# Nanobody substitutions against the toxin RelE

The target was the addiction module toxin RelE, from Bacteria candidate phyla.

Target sequence: MIWQIALYTDEEGKCPVEEFLDSIPISHRAKILQRVQMLAEWGPNLPYPYSSQVEGALRELRAPYGKSQYRVLYYGDIHRVFVLLHAFRKQTDEIPEQEKQVARQRMQADQQEKGV

Starting nanobody, numbered sequentially like the target: EVQLVESGGGTVQPGGSLRLSCEVSGTDVTSAINGWDRQAPGKQRELVATITPDGTTLYADSVKGRFAISRDKDKNTVYLEMNNLKPEDTAVYYCDVFWWDSRKGVFVKSWGQGTQVTVSS

Co-folded model of the target and the binder:
């Protein structure tokens, strides 16, 4: 089955993941886009090292490029849509709590918008 | 609106070569992931090759070393060079694009109508 991929959009229509992708070099962006396509094709079965669980419903999509370690935090909603919540370049061994909190808040907002 | 038009299919003998072309409109070939899928009669559509905006390529194991994907951004065209063709390569080949549709807020995979490749003696 094919899962649809959406990006989280705030109340003002801004899309933080799109803004992040626009802010990085095209070669780095291409690596992230390749991982997004893999997520769409493989769905929930996308294995480590491409994806892994962060906490609860929150998962990370992993896109290394040279020394840069990119992450896109996402979740799967009730309609078989993966929602990309937050993208960043990982500077530490573990994902900082600040990045998880951003993704968690966006996930909760996205769920409320869908009326669950 | 994204449109894809494939050409270059045909019938060849085993060991032969073909070059498929795909003109892409409605998006820039350097801003999306382009690829080729194929579907043989009675089989599921399978990924053959992809090329990323920075030129990184990926191939199905069954075609590695025989097929090459490339693009020409001046013509907004994607190519698939197929060498040492085998009967099992017989299929309809689809050009595809995986792109961000900002109006809908989703990534979309779009296909052309396909072009027939037949490898037979």
């Amino acid at each position: 089955m094919i899962w649809q991929i959406a990006l989280y959009t705030d109340e003002e229509g801004k899309c933080p993941v799109e803004e992040f992708l626009d802010s990085i070099p095209i070669s780095h962006r291409a690596k992230i886009l390749q991982r997004v396509q893999m997520l769409a094709e493989w769905g929930p079965n996308l294995p480590y090292p491409y994806s892994s669980q962060v906490e609860g419903a929150l998962r990370e999509l992993r896109a290394p490029y040279g020394k840069s370690q990119y992450r896109v935090l996402y979740y799967g909603d009730i309609h078989r849509v993966f929602v990309l919540l937050h993208a960043f370049r990982k500077q530490t061994d573990e994902i900082p709590e600040q990045e998880k909190q951003v993704a968690r808040q966006r996930m909760q907002a996205d769920q409320q918008e869908k009326g669950v | 609106e994204v449109q894809l038009v494939e050409s270059g299919g045909g019938t060849v003998q085993p060991g032969g070569s073909l070059r498929l072309s795909c003109e892409v409109s409605g998006t820039d070939v350097t801003s999306a992931i382009n690829g080729w899928d194929r579907q043989a009669p009675g089989k599921q559509r399978e990924l053959v090759a992809t090329i990323t905006p920075d030129g990184t390529t990926l191939y199905a194991d069954s075609v590695k070393g025989r097929f090459a994907i490339s693009r020409d951004k001046d013509k907004n065209t994607v190519y698939l060079e197929m060498n040492n063709l085998k009967p099992e390569d017989t299929a309809v080949y689809y050009c595809d694009v995986f792109w961000w549709d900002s109006r809908k807020g989703v990534f979309v995979k779009s296909w052309g109508q396909g072009t027939q490749v037949t490898v037979s003696s």

All structures and binding effects described here, however plausible, were computed rather than measured.

## S102R

The S102R variant showed greatly improved predicted binding. Ser102, in CDR3, had only grazed the target's Glu18, whereas arginine formed salt bridges with both Glu18 and Asp22. Its length and positive charge probably suited this acidic stretch of helix. Nearby, the binder's Trp100 lost its hydrogen bond to Glu18 but gained contact with the target's Leu21. This design became the baseline.

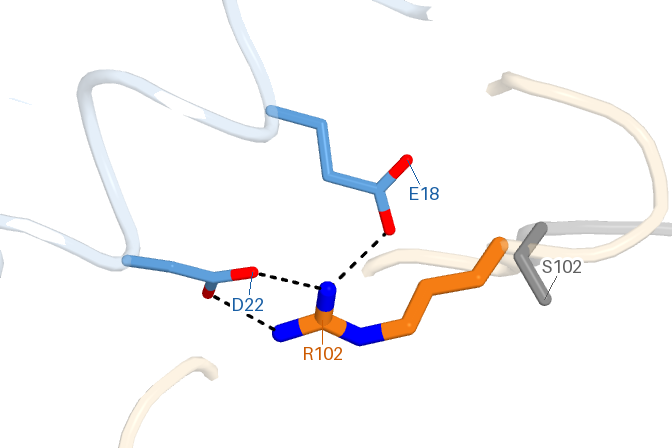
S102R beside Glu18 and Asp22, with the old side chain gray, the new one orange and target residues blue. Here and below, any dashes link polar atoms that lie close in one sampled model; the text goes by what most predictions agree on, which may be fewer bonds.

## T52L

Following T52L, predicted binding was enhanced. In CDR2, threonine had rested against the target's Gln34, and leucine reached Ala30 as well, presumably covering more of that helix with nonpolar surface. The backbone of the binder's Thr30 also gained a hydrogen bond to the target's Arg29. Leu52 joined Arg102 in the baseline.

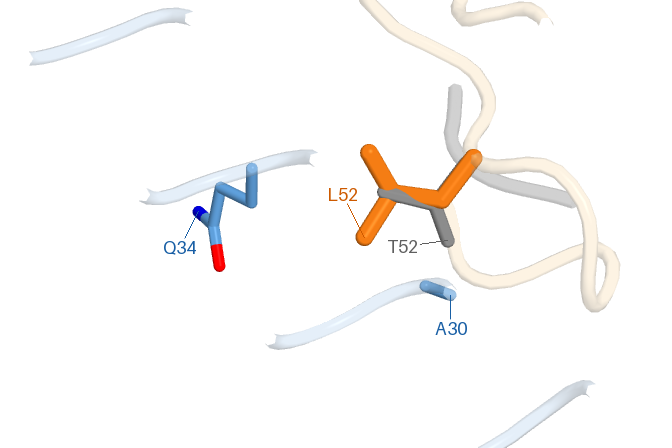
T52L with the target's Ala30 and Gln34.

## I33P + L52V

For I33P + L52V, the takeaway was a large drop in predicted binding. Proline in CDR1 kept the target's Leu33 but traded Gln37 for Gln34, while valine traded Ala30 for Lys31, and the nanobody settled in a different position. Shorter side chains may have seated it less well, though the two effects could not be separated.

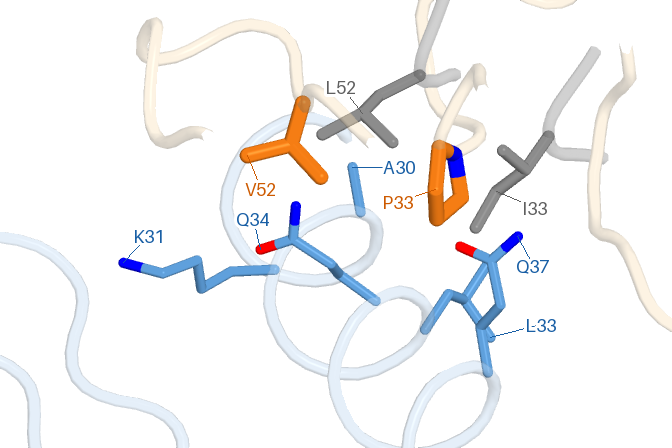
I33P + L52V with the target's Ala30, Lys31, Leu33, Gln34 and Gln37.

## R102S

The modelled interaction between the target and the R102S variant suffered. Restoring serine removed the salt bridges to the target's Glu18 and Asp22 and left no stable contact at this position. The binder's Trp100 recovered its hydrogen bond to Glu18, apparently without making up the loss. Arginine stayed.

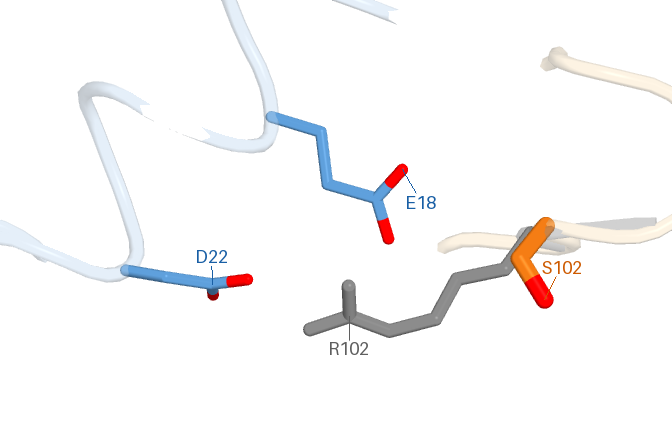
R102S with the target's Glu18 and Asp22.

## F107W

With F107W applied, binding was expected to weaken sharply. Phe107 in CDR3 had made a main-chain hydrogen bond with the target's Ile5 and nestled against Ile5, Leu7, Leu33 and Val36. Tryptophan yielded no reliable model of the complex, perhaps because its larger ring overfilled this hydrophobic site.

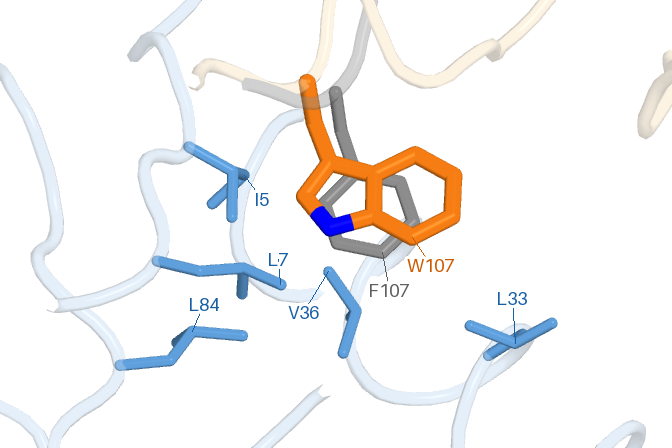
F107W with the target's Ile5, Leu7, Leu33, Val36 and Leu84.

## V106W

The V106W variant showed reduced predicted binding. Valine in CDR3 had lain against the target's Gln4 and Ala6, but tryptophan kept only Gln4. A compact side chain seemed to fit better beside the target's strand, where extra bulk bought no new partner.

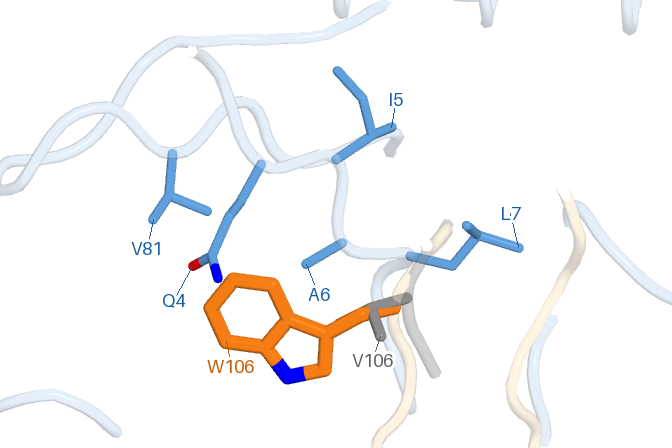
V106W with the target's Gln4, Ile5, Ala6, Leu7 and Val81.

## L52I + L58N

Following L52I + L58N, predicted binding was greatly reduced. In CDR2, isoleucine lost the target's Ala30 and only skimmed Gln34, while asparagine gave up the faint contact Leu58 had made with Gln34. Branching nearer the backbone may have cost position 52 its reach, but neither substitution was tried alone.

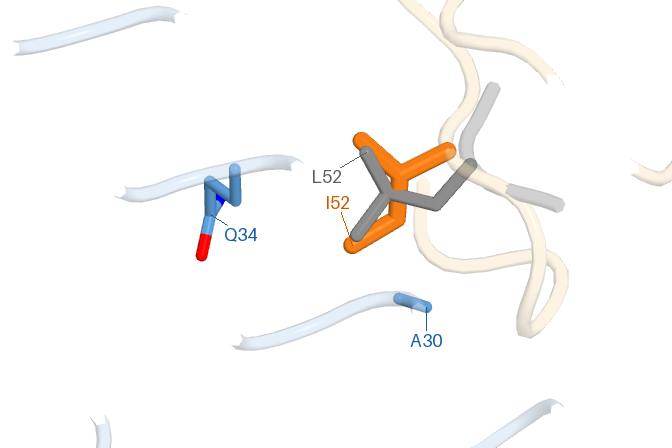
L52I with the target's Ala30 and Gln34.

## P53L

For P53L, the prediction was that binding deteriorated. Proline in CDR2 had touched the target's Ile26 and Ala30; leucine kept Ile26 but exchanged Ala30 for Leu33. The binder's Thr30 also lost its contacts with Ile26 and Arg29. Leucine's shape may have matched this surface poorly, although the contacts gave no firm explanation.

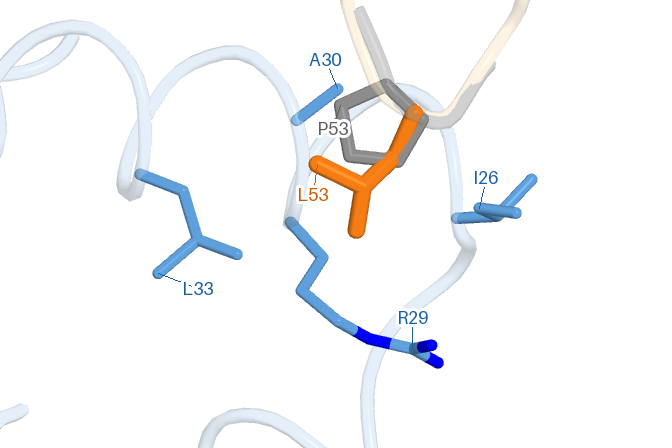
P53L with the target's Ile26, Arg29, Ala30 and Leu33.

## S31T

The predicted interaction with the S31T variant was essentially unaffected. Both serine and threonine at this CDR1 position merely brushed the target's Arg29 and Leu33, so the added methyl group probably had little to do. The binder's Arg102 lost its salt bridge to Asp22 in this model, without evident cost. The baseline kept serine.

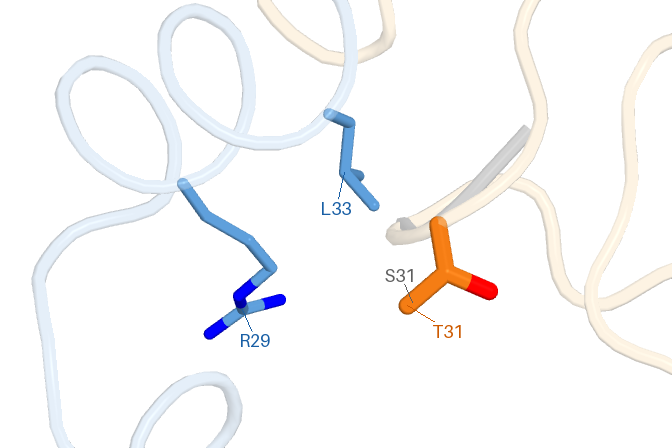
S31T with the target's Arg29 and Leu33.

## I33Y

When I33Y was applied, modelled binding weakened greatly. Tyrosine kept the target's Leu33 but lost Gln37, and the nanobody moved, bringing its Asp37 near the target's similarly charged Glu41. The aromatic ring was probably too bulky for the space isoleucine had occupied.

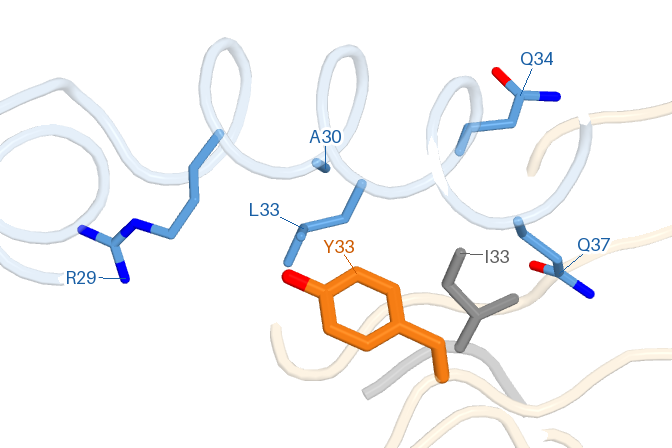
I33Y with the target's Arg29, Ala30, Leu33, Gln34 and Gln37.

## P53I + W100L

The P53I + W100L variant showed improved predicted binding. Isoleucine kept proline's contacts with the target's Ile26 and Ala30 and added Arg29 and Leu33. In CDR3, Leu100 held the target's Leu7 and Glu18 but let go of Leu21. Fuller coverage of the helix by Ile53 was a plausible cause, though neither substitution was isolated. The binder's Thr30 lost its contacts here too, so they appeared dispensable. Both substitutions entered the baseline.

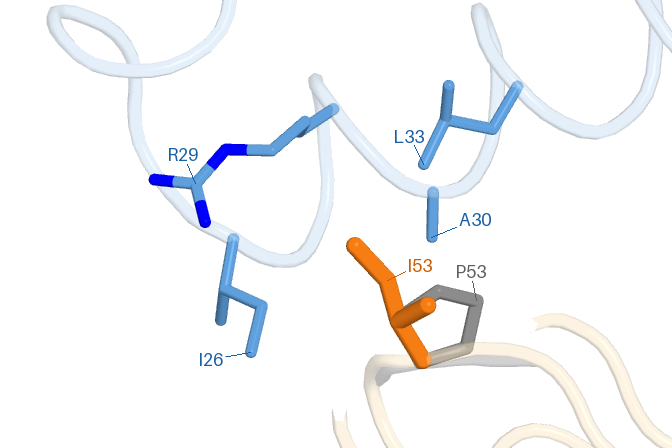
P53I with the target's Ile26, Arg29, Ala30 and Leu33.

## I33L + V106I

Following I33L + V106I, predicted binding was reduced. The new leucine retained the target's Leu33 and Gln37 and added Gln34, while Ile106 touched Ala6 just as valine had in the baseline. The contacts did not explain the decline or show which substitution caused it.

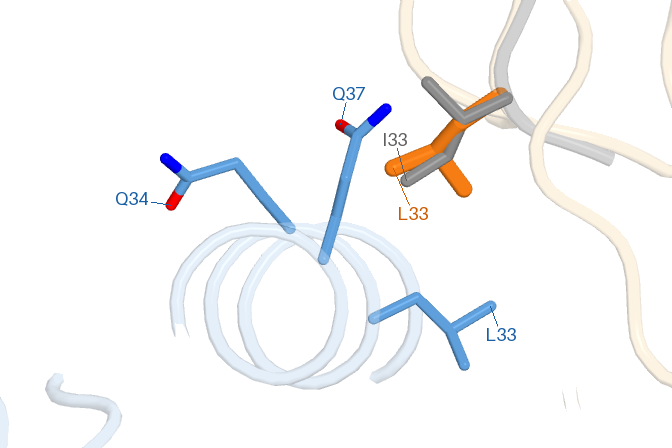
I33L with the target's Leu33, Gln34 and Gln37.

## L52I + L100D

The takeaway for L52I + L100D was far poorer predicted binding, with no dependable placement of the nanobody. Aspartate put a negative charge where leucine had met the target's hydrophobic Leu7 and acidic Glu18, a likely mismatch with both. Ile52 may also have contributed, since it replaced the leucine that had spanned Ala30 and Gln34.

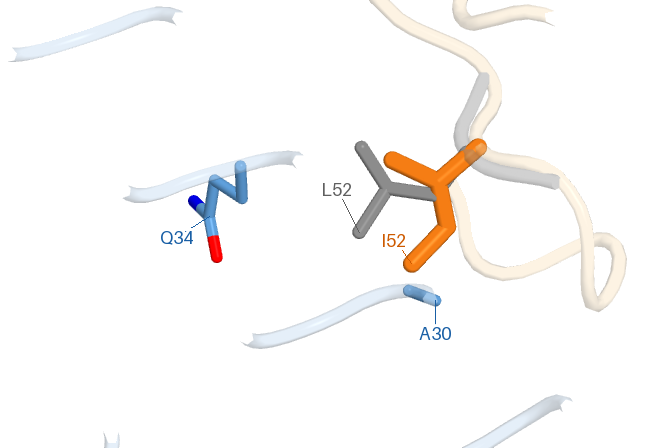
L52I with the target's Ala30 and Gln34, the variant superimposed on the earlier design's pose.

## I33E + F107L

The modelled interaction with the I33E + F107L variant suffered badly. Glutamate lost the target's Leu33 and made only glancing contact with Gln34 and Gln37. Leu107 preserved the main-chain hydrogen bond and hydrophobic contacts, even adding Leu7, although the binder's Phe98 lost Ala40. The charge at position 33 looked the likelier cause, but the pairing left that open.

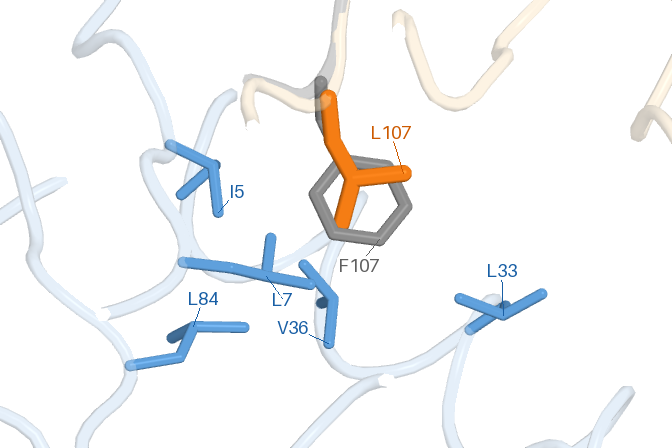
F107L with the target's Ile5, Leu7, Leu33, Val36 and Leu84.

## I33M

With I33M applied, binding was expected to weaken. Methionine kept the target's Leu33 and Gln37 and added Gln34, so no lost contact accounted for the result. Isoleucine's stiffer, compact shape may simply have fitted better.

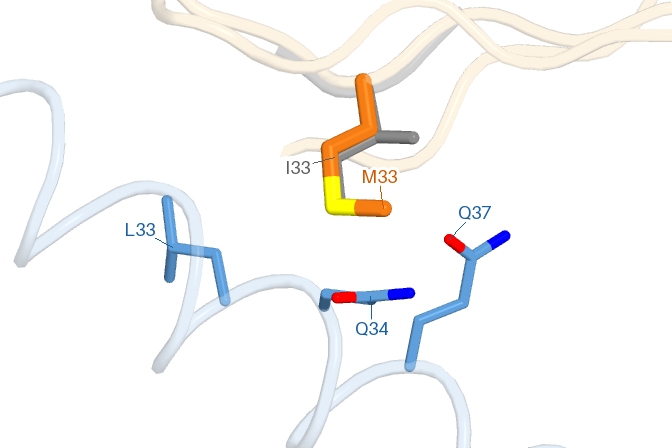
I33M with the target's Leu33, Gln34 and Gln37.

## F107E

The F107E variant showed greatly reduced predicted binding, and the complex could not be modelled convincingly. Glutamate replaced a ring that had sat among the target's Ile5, Leu33 and Val36, where burying a charge would probably be costly. The baseline was retained.

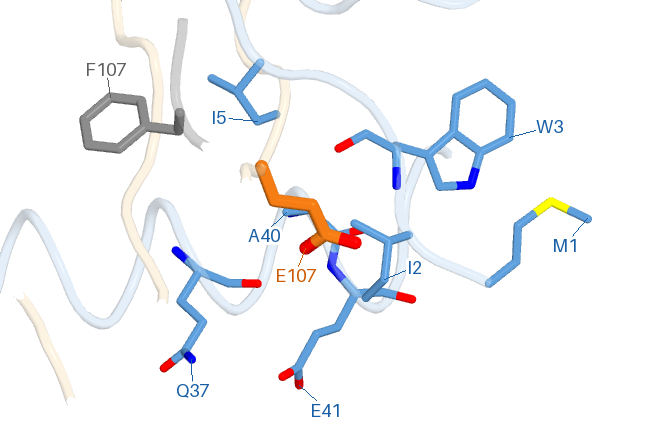
F107E with the target's Met1, Ile2, Trp3, Ile5, Gln37, Ala40 and Glu41, the variant superimposed on the earlier design's pose.

## The final design

The best design carried T52L + P53I + W100L + S102R. It had a confidently modelled interface and was predicted to bind far better than the starting nanobody.

Final sequence: EVQLVESGGGTVQPGGSLRLSCEVSGTDVTSAINGWDRQAPGKQRELVATILIDGTTLYADSVKGRFAISRDKDKNTVYLEMNNLKPEDTAVYYCDVFWLDRRKGVFVKSWGQGTQVTVSS

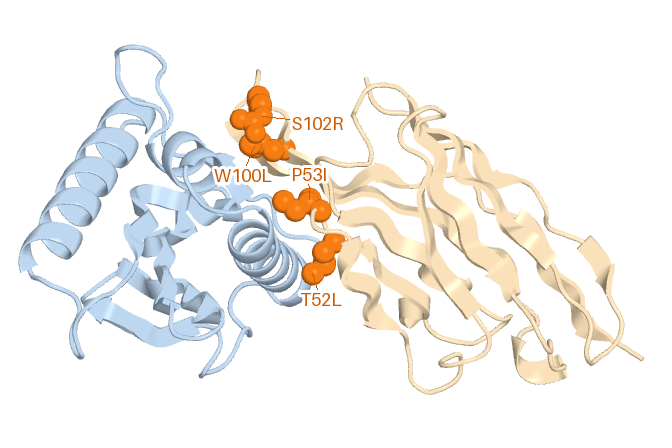
The whole final complex, with the target pale blue, the binder pale orange and side chains that differ from the start as orange spheres.

## What the predictions favored

Along the target's helix from Ile26 to Gln37, the predictions favored aliphatic side chains of particular shapes: the binder's Ile33, Leu52 and Ile53. Greasiness alone seemed insufficient, since methionine at 33 and leucine at 53 both lowered predicted binding.

In CDR3, the binder's Gly105 and Phe107 paired through their backbones with the target's strand at Leu7 and Ile5. The models favored compact valine at 106, phenylalanine at 107 against Ile5, Leu33 and Val36, and a nonpolar residue at 100 beside Leu7. The binder's Phe98, never varied, covered Val36, Gln37 and Ala40.

Positive charge suited the target's acidic residues. Arg102 against Glu18 and Asp22 was the best-supported gain, tested in both directions, while the binder's unvaried Lys109 paired with Glu41.

The predictions argued against larger aromatics at binder positions 33, 106 and 107, and against an acid at 107. Acids at 33 and 100, and valine or isoleucine at 52, also looked unfavorable, though each was seen only alongside another substitution.